# Reading the interface of a minibinder against ribosome-binding factor A

The starting design is an 80-residue minibinder with two helices, which lies mainly along its first helix against bacterial ribosome-binding factor A. All structures and binding outcomes here are computed predictions, not experimental measurements.

Target sequence: MKRQRLDKIDRLIQRELARIVREDLKDPRLGFVTITRVETTADLNYAKVHVGCIGDRHQAKQSLLALESAKRFLRGELGEAVDLRHTPELQFVEDRSAEKAIAVTHLIDEVVKERPGE

Starting binder: HNHSERRAELARLRRQLKANFKIYQSLQDRILVLEDELDDAEGDDDERARTIRRLKAAYASKSSTARRIASIEAQIDALQ

Helix 1 crosses three kinds of surface. At a hydrophobic patch, binder L17 and K18 rest on target loop residue F32, while binder F21 nestles among target F32, V33, T34 and I54. Along a target strand, binder Y24 touches target T34, binder Q25 hydrogen-bonds to the backbone of target V33, and binder Q28 to target T34 and the I35 backbone. Along a positively charged target helix, binder L32 lies across target R11, Q14 and R15, binder E35 leans on R11, and binder D29, D36, D39 and D40 form salt bridges among target K8, R11, R15 and R22. From helix 2, binder I69 reaches target I54.

Each step changes the reference, meaning the best design so far, and is compared with it. Changes always name binder residues.

## Step 1

Q28E + L32M + D40E + R67H ranks far lower than the starting design. The model cannot place this variant reliably, so its contacts are unknown. Glutamate lacks the hydrogen-bond donor that binder Q28 offers the target strand, a possible cost, but the other changes may matter as much.

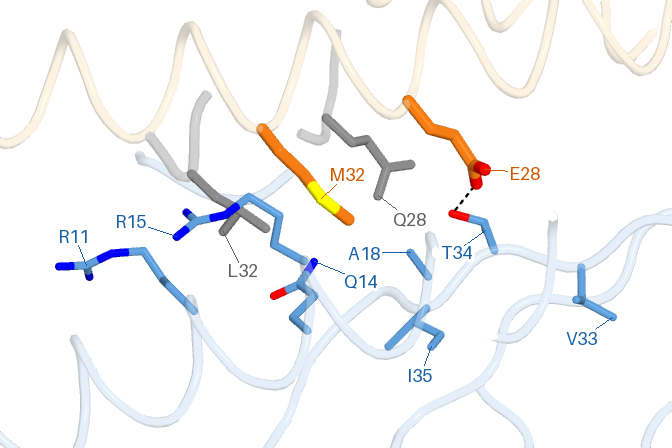
Q28E + L32M near target R11, R15, T34 and I35, with old side chains gray, new ones orange and target residues blue. Throughout, dashed lines are the polar contacts of just the one model drawn; the discussion ignores those that don't recur across predictions.

## Step 2

With K18V + I69Y, computed binding goes down. Both new side chains keep the old partners: binder V18 meets target F32, and binder Y69 meets target I54. However, the binder shifts and its L17 leaves F32. The bulkier tyrosine may cause this movement, though the pair does not isolate it.

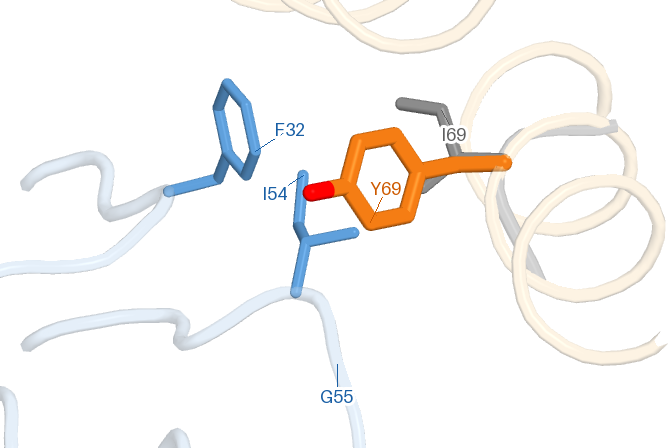
I69Y beside target F32, I54 and G55, with the old binder overlaid on the new pose.

## Step 3

Q25L + L32K + D36E + R67Y is strongly disfavored by the calculation. No dependable binding arrangement emerges. Leucine cannot supply the side-chain hydrogen bond of binder Q25, and lysine at binder position 32 would bring positive charge toward target R11 and R15. Either could contribute.

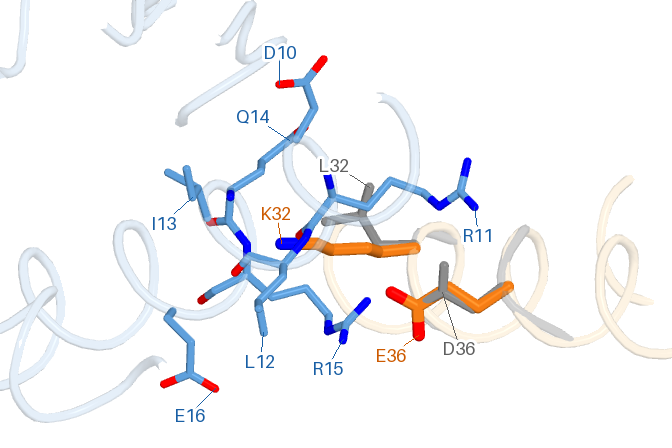
L32K + D36E near target R11, Q14 and R15, with the variant overlaid on the earlier pose.

## Step 4

Q25S alone is expected to hurt greatly, and the starting design remains the reference. Binder Q25 reaches the backbone of target V33; with serine, the placement of the binder becomes uncertain. In this sequence context, the shorter side chain may lose that bond without finding a useful replacement.

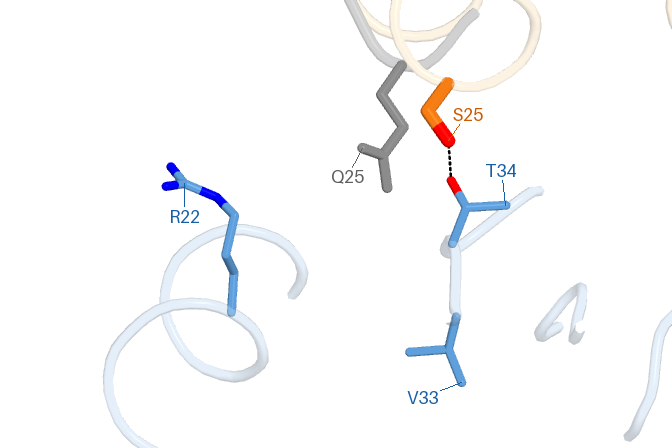
Q25S beside target R22, V33 and T34.

## Step 5

K22M + Q28I + D29E + R50E ranks higher and becomes the reference. Binder position 28 trades its hydrogen bonds for nonpolar contact with target T36, whose methyl group is a reasonable partner for isoleucine. Binder position 29 gives up the bridge to target R22 and only grazes target R15 and A18. Binder M22 and E50 have no stable partners.

As the binder resettles, its F21 gains target G52 and C53, its Q25 gains target T34, and its L17 loses target F32. Closer packing along the strands may outweigh the lost polar bonds.

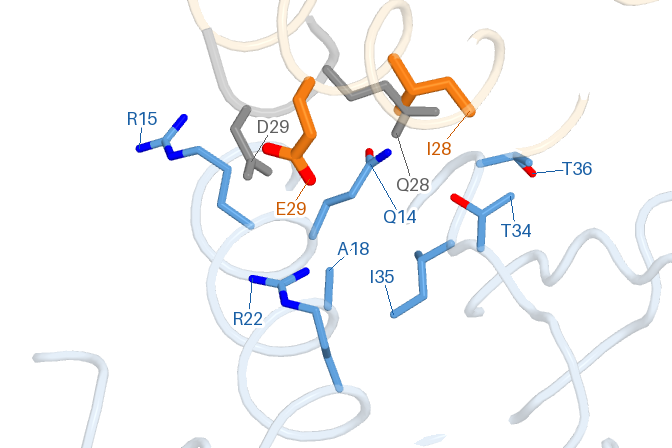
Q28I + D29E among target R15, A18, R22, T34 and T36.

## Step 6

Computed binding goes down with I28Q. The restored glutamine only brushes target Q14, I35 and T36 and does not recover its original hydrogen bonds. This single reversal shows that isoleucine is preferred in the current design, probably for its fit against T36. Binder I28 stays.

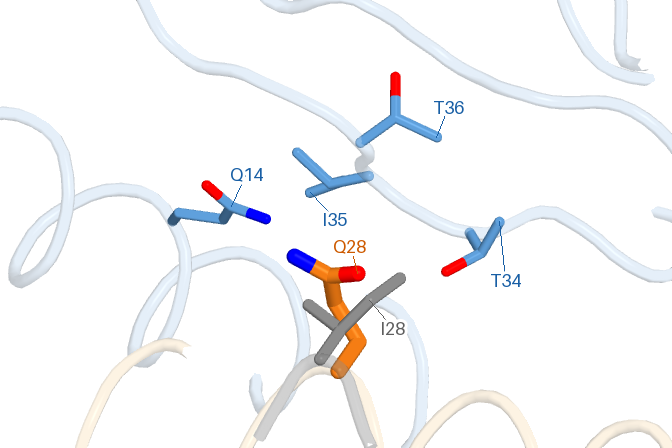
I28Q beside target Q14, T34, I35 and T36.

## Step 7

R12A + A60S leaves computed binding about the same. The pose moves, but neither position holds a lasting target contact before or after, which may explain the tolerance. The changes are not kept.

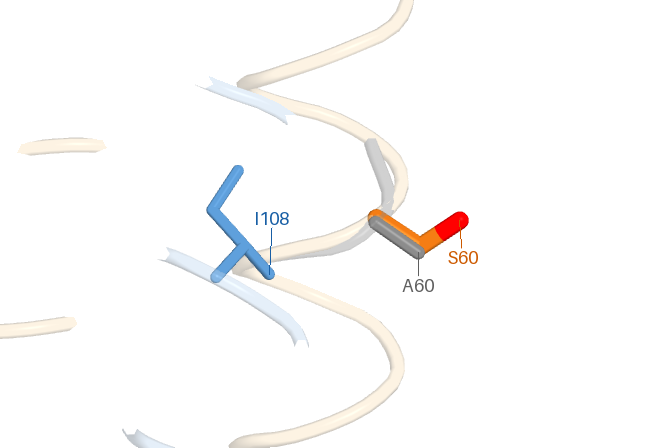
A60S with target I108.

## Step 8

F21Q + D40S + R67H + I69R sends computed binding sharply down. The variant has no trustworthy pose. In the reference, binder F21 spans target F32 to T34 and G52 to I54, binder I69 rests on target A98, and the other two positions make only glancing contact. Replacing two hydrophobic side chains with polar ones is a likely cost.

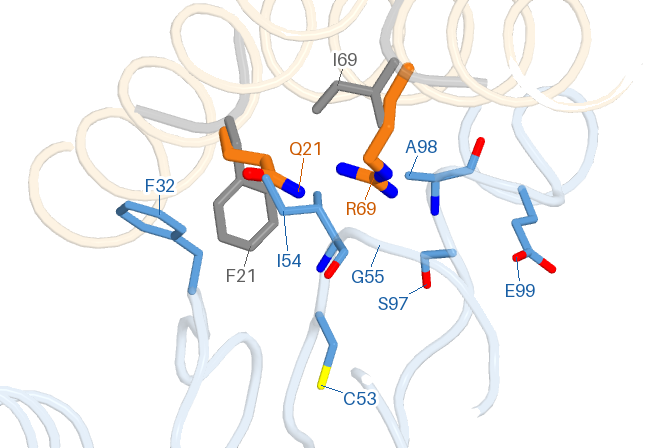
F21Q + I69R near target F32, I54 and A98, with the variant overlaid on the earlier pose.

## Step 9

The calculation strongly disfavors E35L + D39H. In the reference, both acids form salt bridges with target R11, and binder D39 also lies against target K8. The variant cannot be positioned with confidence. Removing two negative charges opposite a basic helix plausibly explains the result, without showing which matters more.

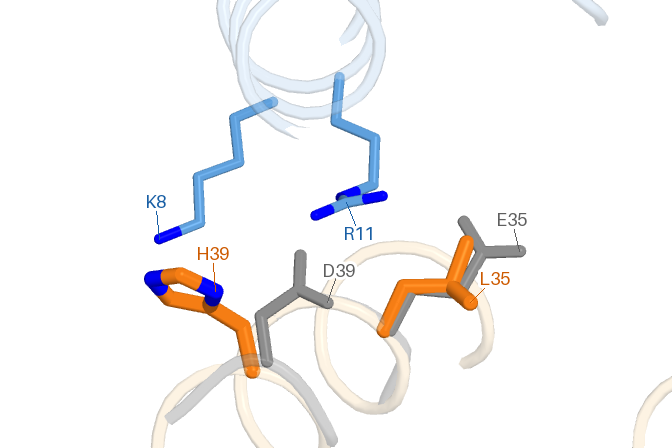
E35L + D39H near target K8 and R11, with the variant overlaid on the earlier pose.

## Step 10

L17A + Y24F + D36E + S63M ranks far lower. Binder L17 touches target I54 in the reference; alanine loses that contact, although binder K18 picks it up. Binder E36 keeps the bridge to target R15 but loses the one to R11, so equal charge does not ensure equal geometry. Binder F24 settles on target T36, while binder M63 finds no partner. The losses at positions 17 and 36 may outweigh the gains.

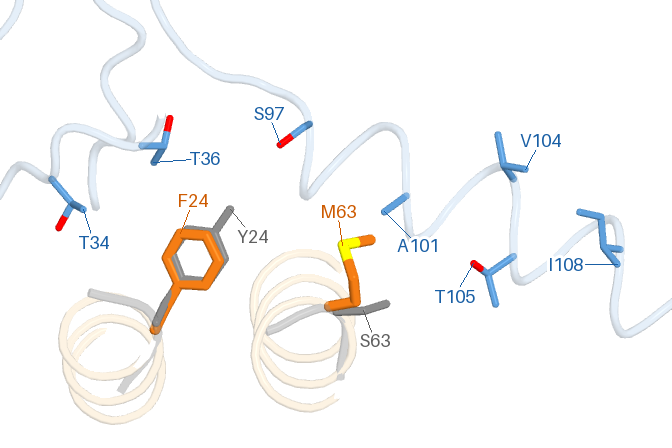
Y24F + S63M with target T34, T36, S97, V104 and I108.

## Step 11

L17M + K56E + A60F + A70I is expected to hurt. Binder M17 retains target I54, and binder I70 makes fuller contact than alanine did, against target A98 and I102. Binder position 56 loses a faint touch on target V111, binder F60 engages nothing steadily, and the pose shifts. These contacts do not clearly explain the decline.

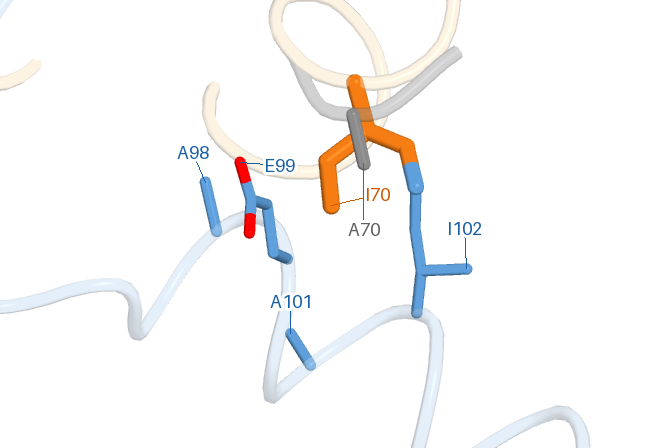
A70I beside target A98, E99, A101 and I102.

## Step 12

With F21L + E29Q + R67M + A70S, computed binding goes down steeply. The model finds no convincing placement. Of the four original residues, only binder F21 is extensively engaged, suggesting that leucine, although hydrophobic, may not replace the broad aromatic ring.

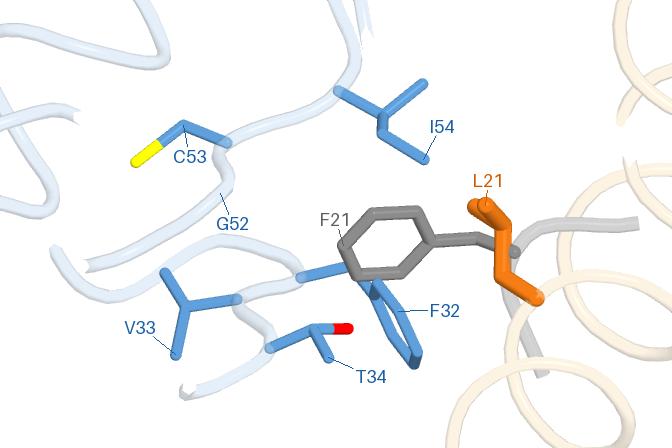
F21L among target F32, V33, T34, G52, C53 and I54.

## Step 13

K18V is favored by the calculation and joins the reference. Both side chains lie against target F32, but valine offers a compact nonpolar surface without a charge, which may suit this patch better. The same change accompanied I69Y in step 2, so that decline probably reflects the tyrosine or the earlier background.

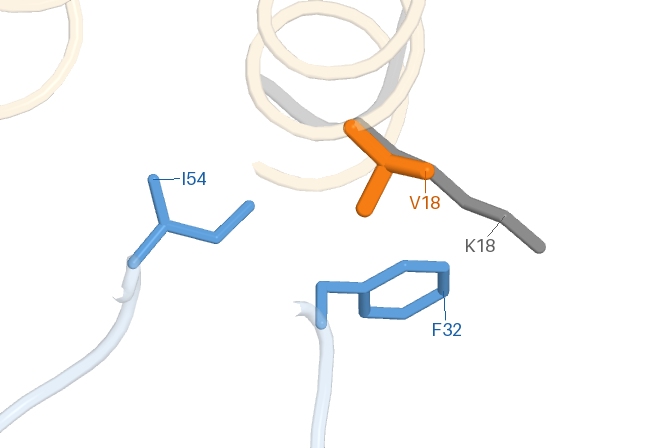
K18V beside target F32 and I54.

## Step 14

V18A + D36E is expected to hurt substantially. No reliable pose is available to inspect. Alanine would offer less surface to target F32, and glutamate could disturb the bridges from binder D36 to target R11 and R15, as in step 10. Their effects cannot be separated here.

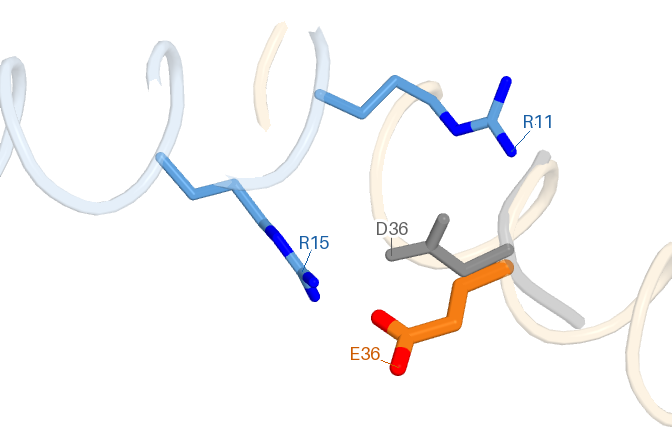
D36E near target R11 and R15, with the variant overlaid on the earlier pose.

## Step 15

Computed binding goes up with Q25S + E35K, and both are carried forward. Binder S25 hydrogen-bonds to target T34, replacing glutamine's bond to the target V33 backbone. Binder E35, which by now bridges to target R115, gives way to a lysine that loses this bridge but still lies along target R11. The contacts offer no clear reason for that charge reversal to help.

Q25S alone ranked far lower in step 4. The intervening changes, or E35K itself, may let serine reach a useful partner.

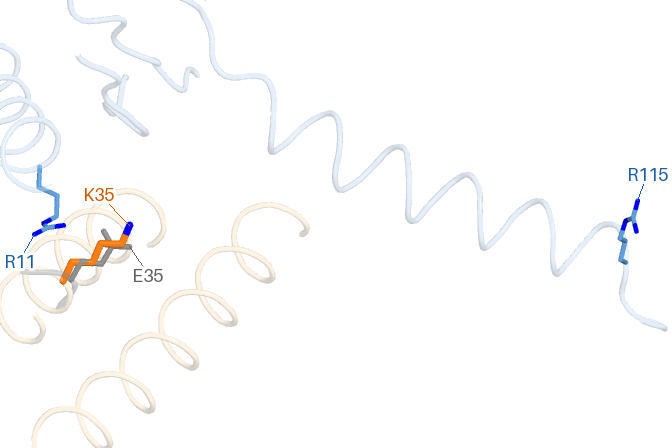
E35K with target R11 and R115.

## Step 16

L32G + K35Q + D39K + R67Y ranks far lower than the new reference. Its binding geometry is unresolved. Glycine removes the side chain covering target R11, Q14 and R15 and tends to destabilize helices. Lysine at binder position 39 would replace a salt bridge with positive charge near target K8 and R11. Both are plausible costs.

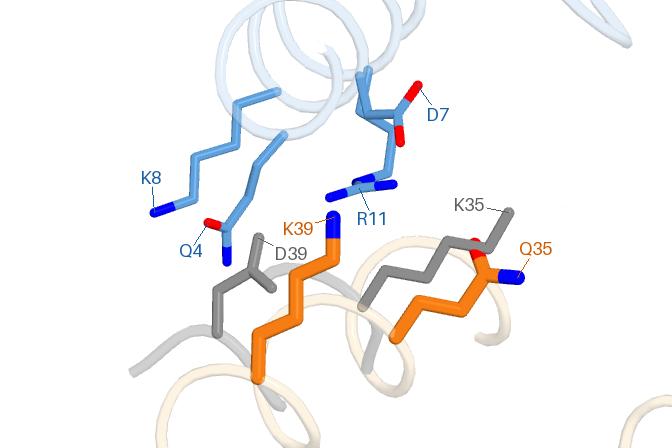
K35Q + D39K near target Q4, D7, K8 and R11.

## Step 17

F21K + L32I is heavily disfavored by the calculation. Binder K21 gains a salt bridge to target E99 but keeps only target I54 among the ring's partners. Binder I32 retains target Q14 and loses both arginines.

The binder also moves: its L17, V18 and M22 leave the hydrophobic patch, and its R48 approaches the like-charged target R115. New contacts from binder S25 to target T34 and binder Y59 to target L107 apparently cannot compensate.

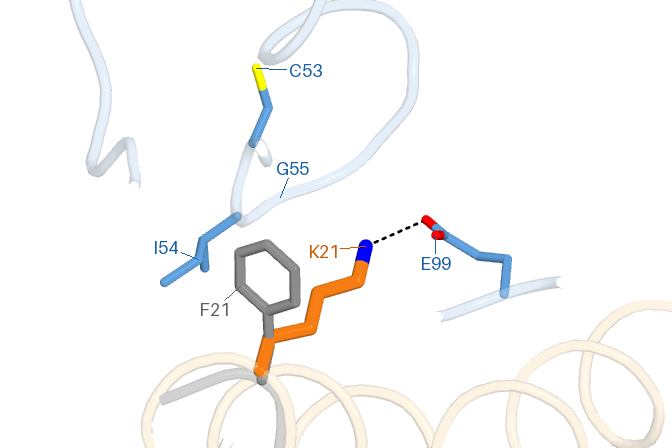
F21K near target C53, I54, G55 and E99, with the old binder overlaid on the new pose.

## Step 18

F21Y + I28V + S71D + E73Q ranks lower and is not kept. Binder Y21 holds only target I54, perhaps because its hydroxyl fits poorly where phenylalanine sat. Binder V28 meets target T34 instead of T36, binder Q73 loses the hydrogen bond to the target G55 backbone, and binder D71 loses a light touch on target I102. Nearby, binder V18 gains I54, and binder S25 replaces Y24 in packing against T34. Several losses could contribute.

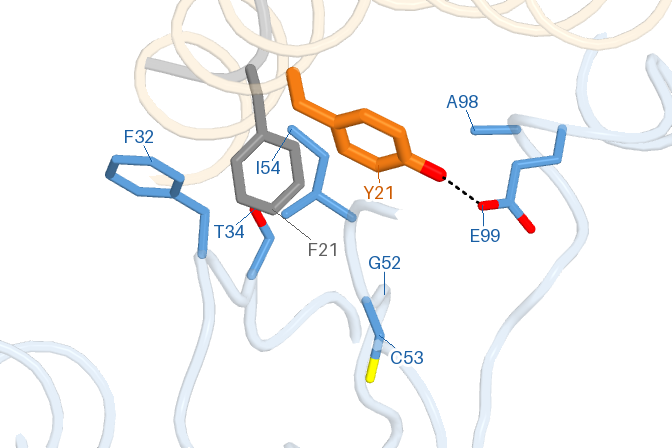
F21Y among target F32, T34, G52, C53 and I54.

## What this target wants from a binder

The best design comes from step 15. It carries K18V + K22M + Q25S + Q28I + D29E + E35K + R50E, ranks far higher than the start and has a confidently predicted interface.

Final binder: HNHSERRAELARLRRQLVANFMIYSSLIERILVLKDELDDAEGDDDERAETIRRLKAAYASKSSTARRIASIEAQIDALQ

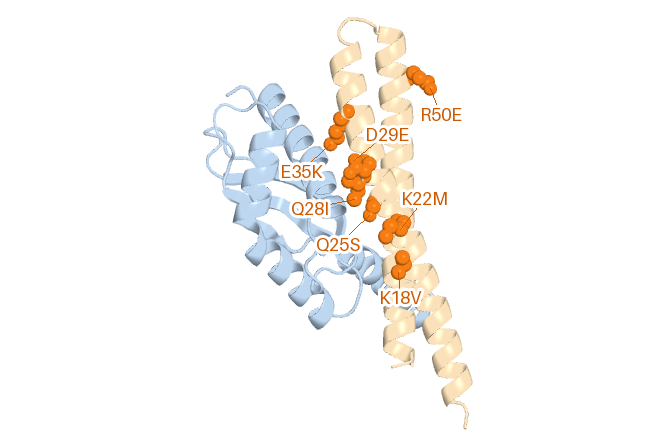
The final complex, with the target pale blue, the binder pale orange and side chains that differ from the start as orange spheres.

The predictions favor a hydrophobic cluster over target F32 and I54, centered on binder F21 and flanked by L17, V18 and M22. Valine outranks lysine at position 18 in a direct comparison. Every variant replacing F21 ranks lower, even with leucine or tyrosine, although each carries other changes.

Along the target strand, they favor isoleucine over glutamine at binder position 28, against target T36. Binder Y24 and a hydrogen-bonding residue at position 25 engage target T34, with serine's value depending on context.

Opposite the basic target helix, the favored design keeps leucine at binder position 32 and aspartates at 36 and 39, while position 35 can accept lysine. On helix 2, binder A66 and A70 meet target A98 and I102, and binder E73 bonds to the target G55 backbone.

Judging from combined changes, the predictions argue against shrinking the hydrophobic cluster, replacing binder L32, lengthening binder D36 or removing the negative charge of binder D39.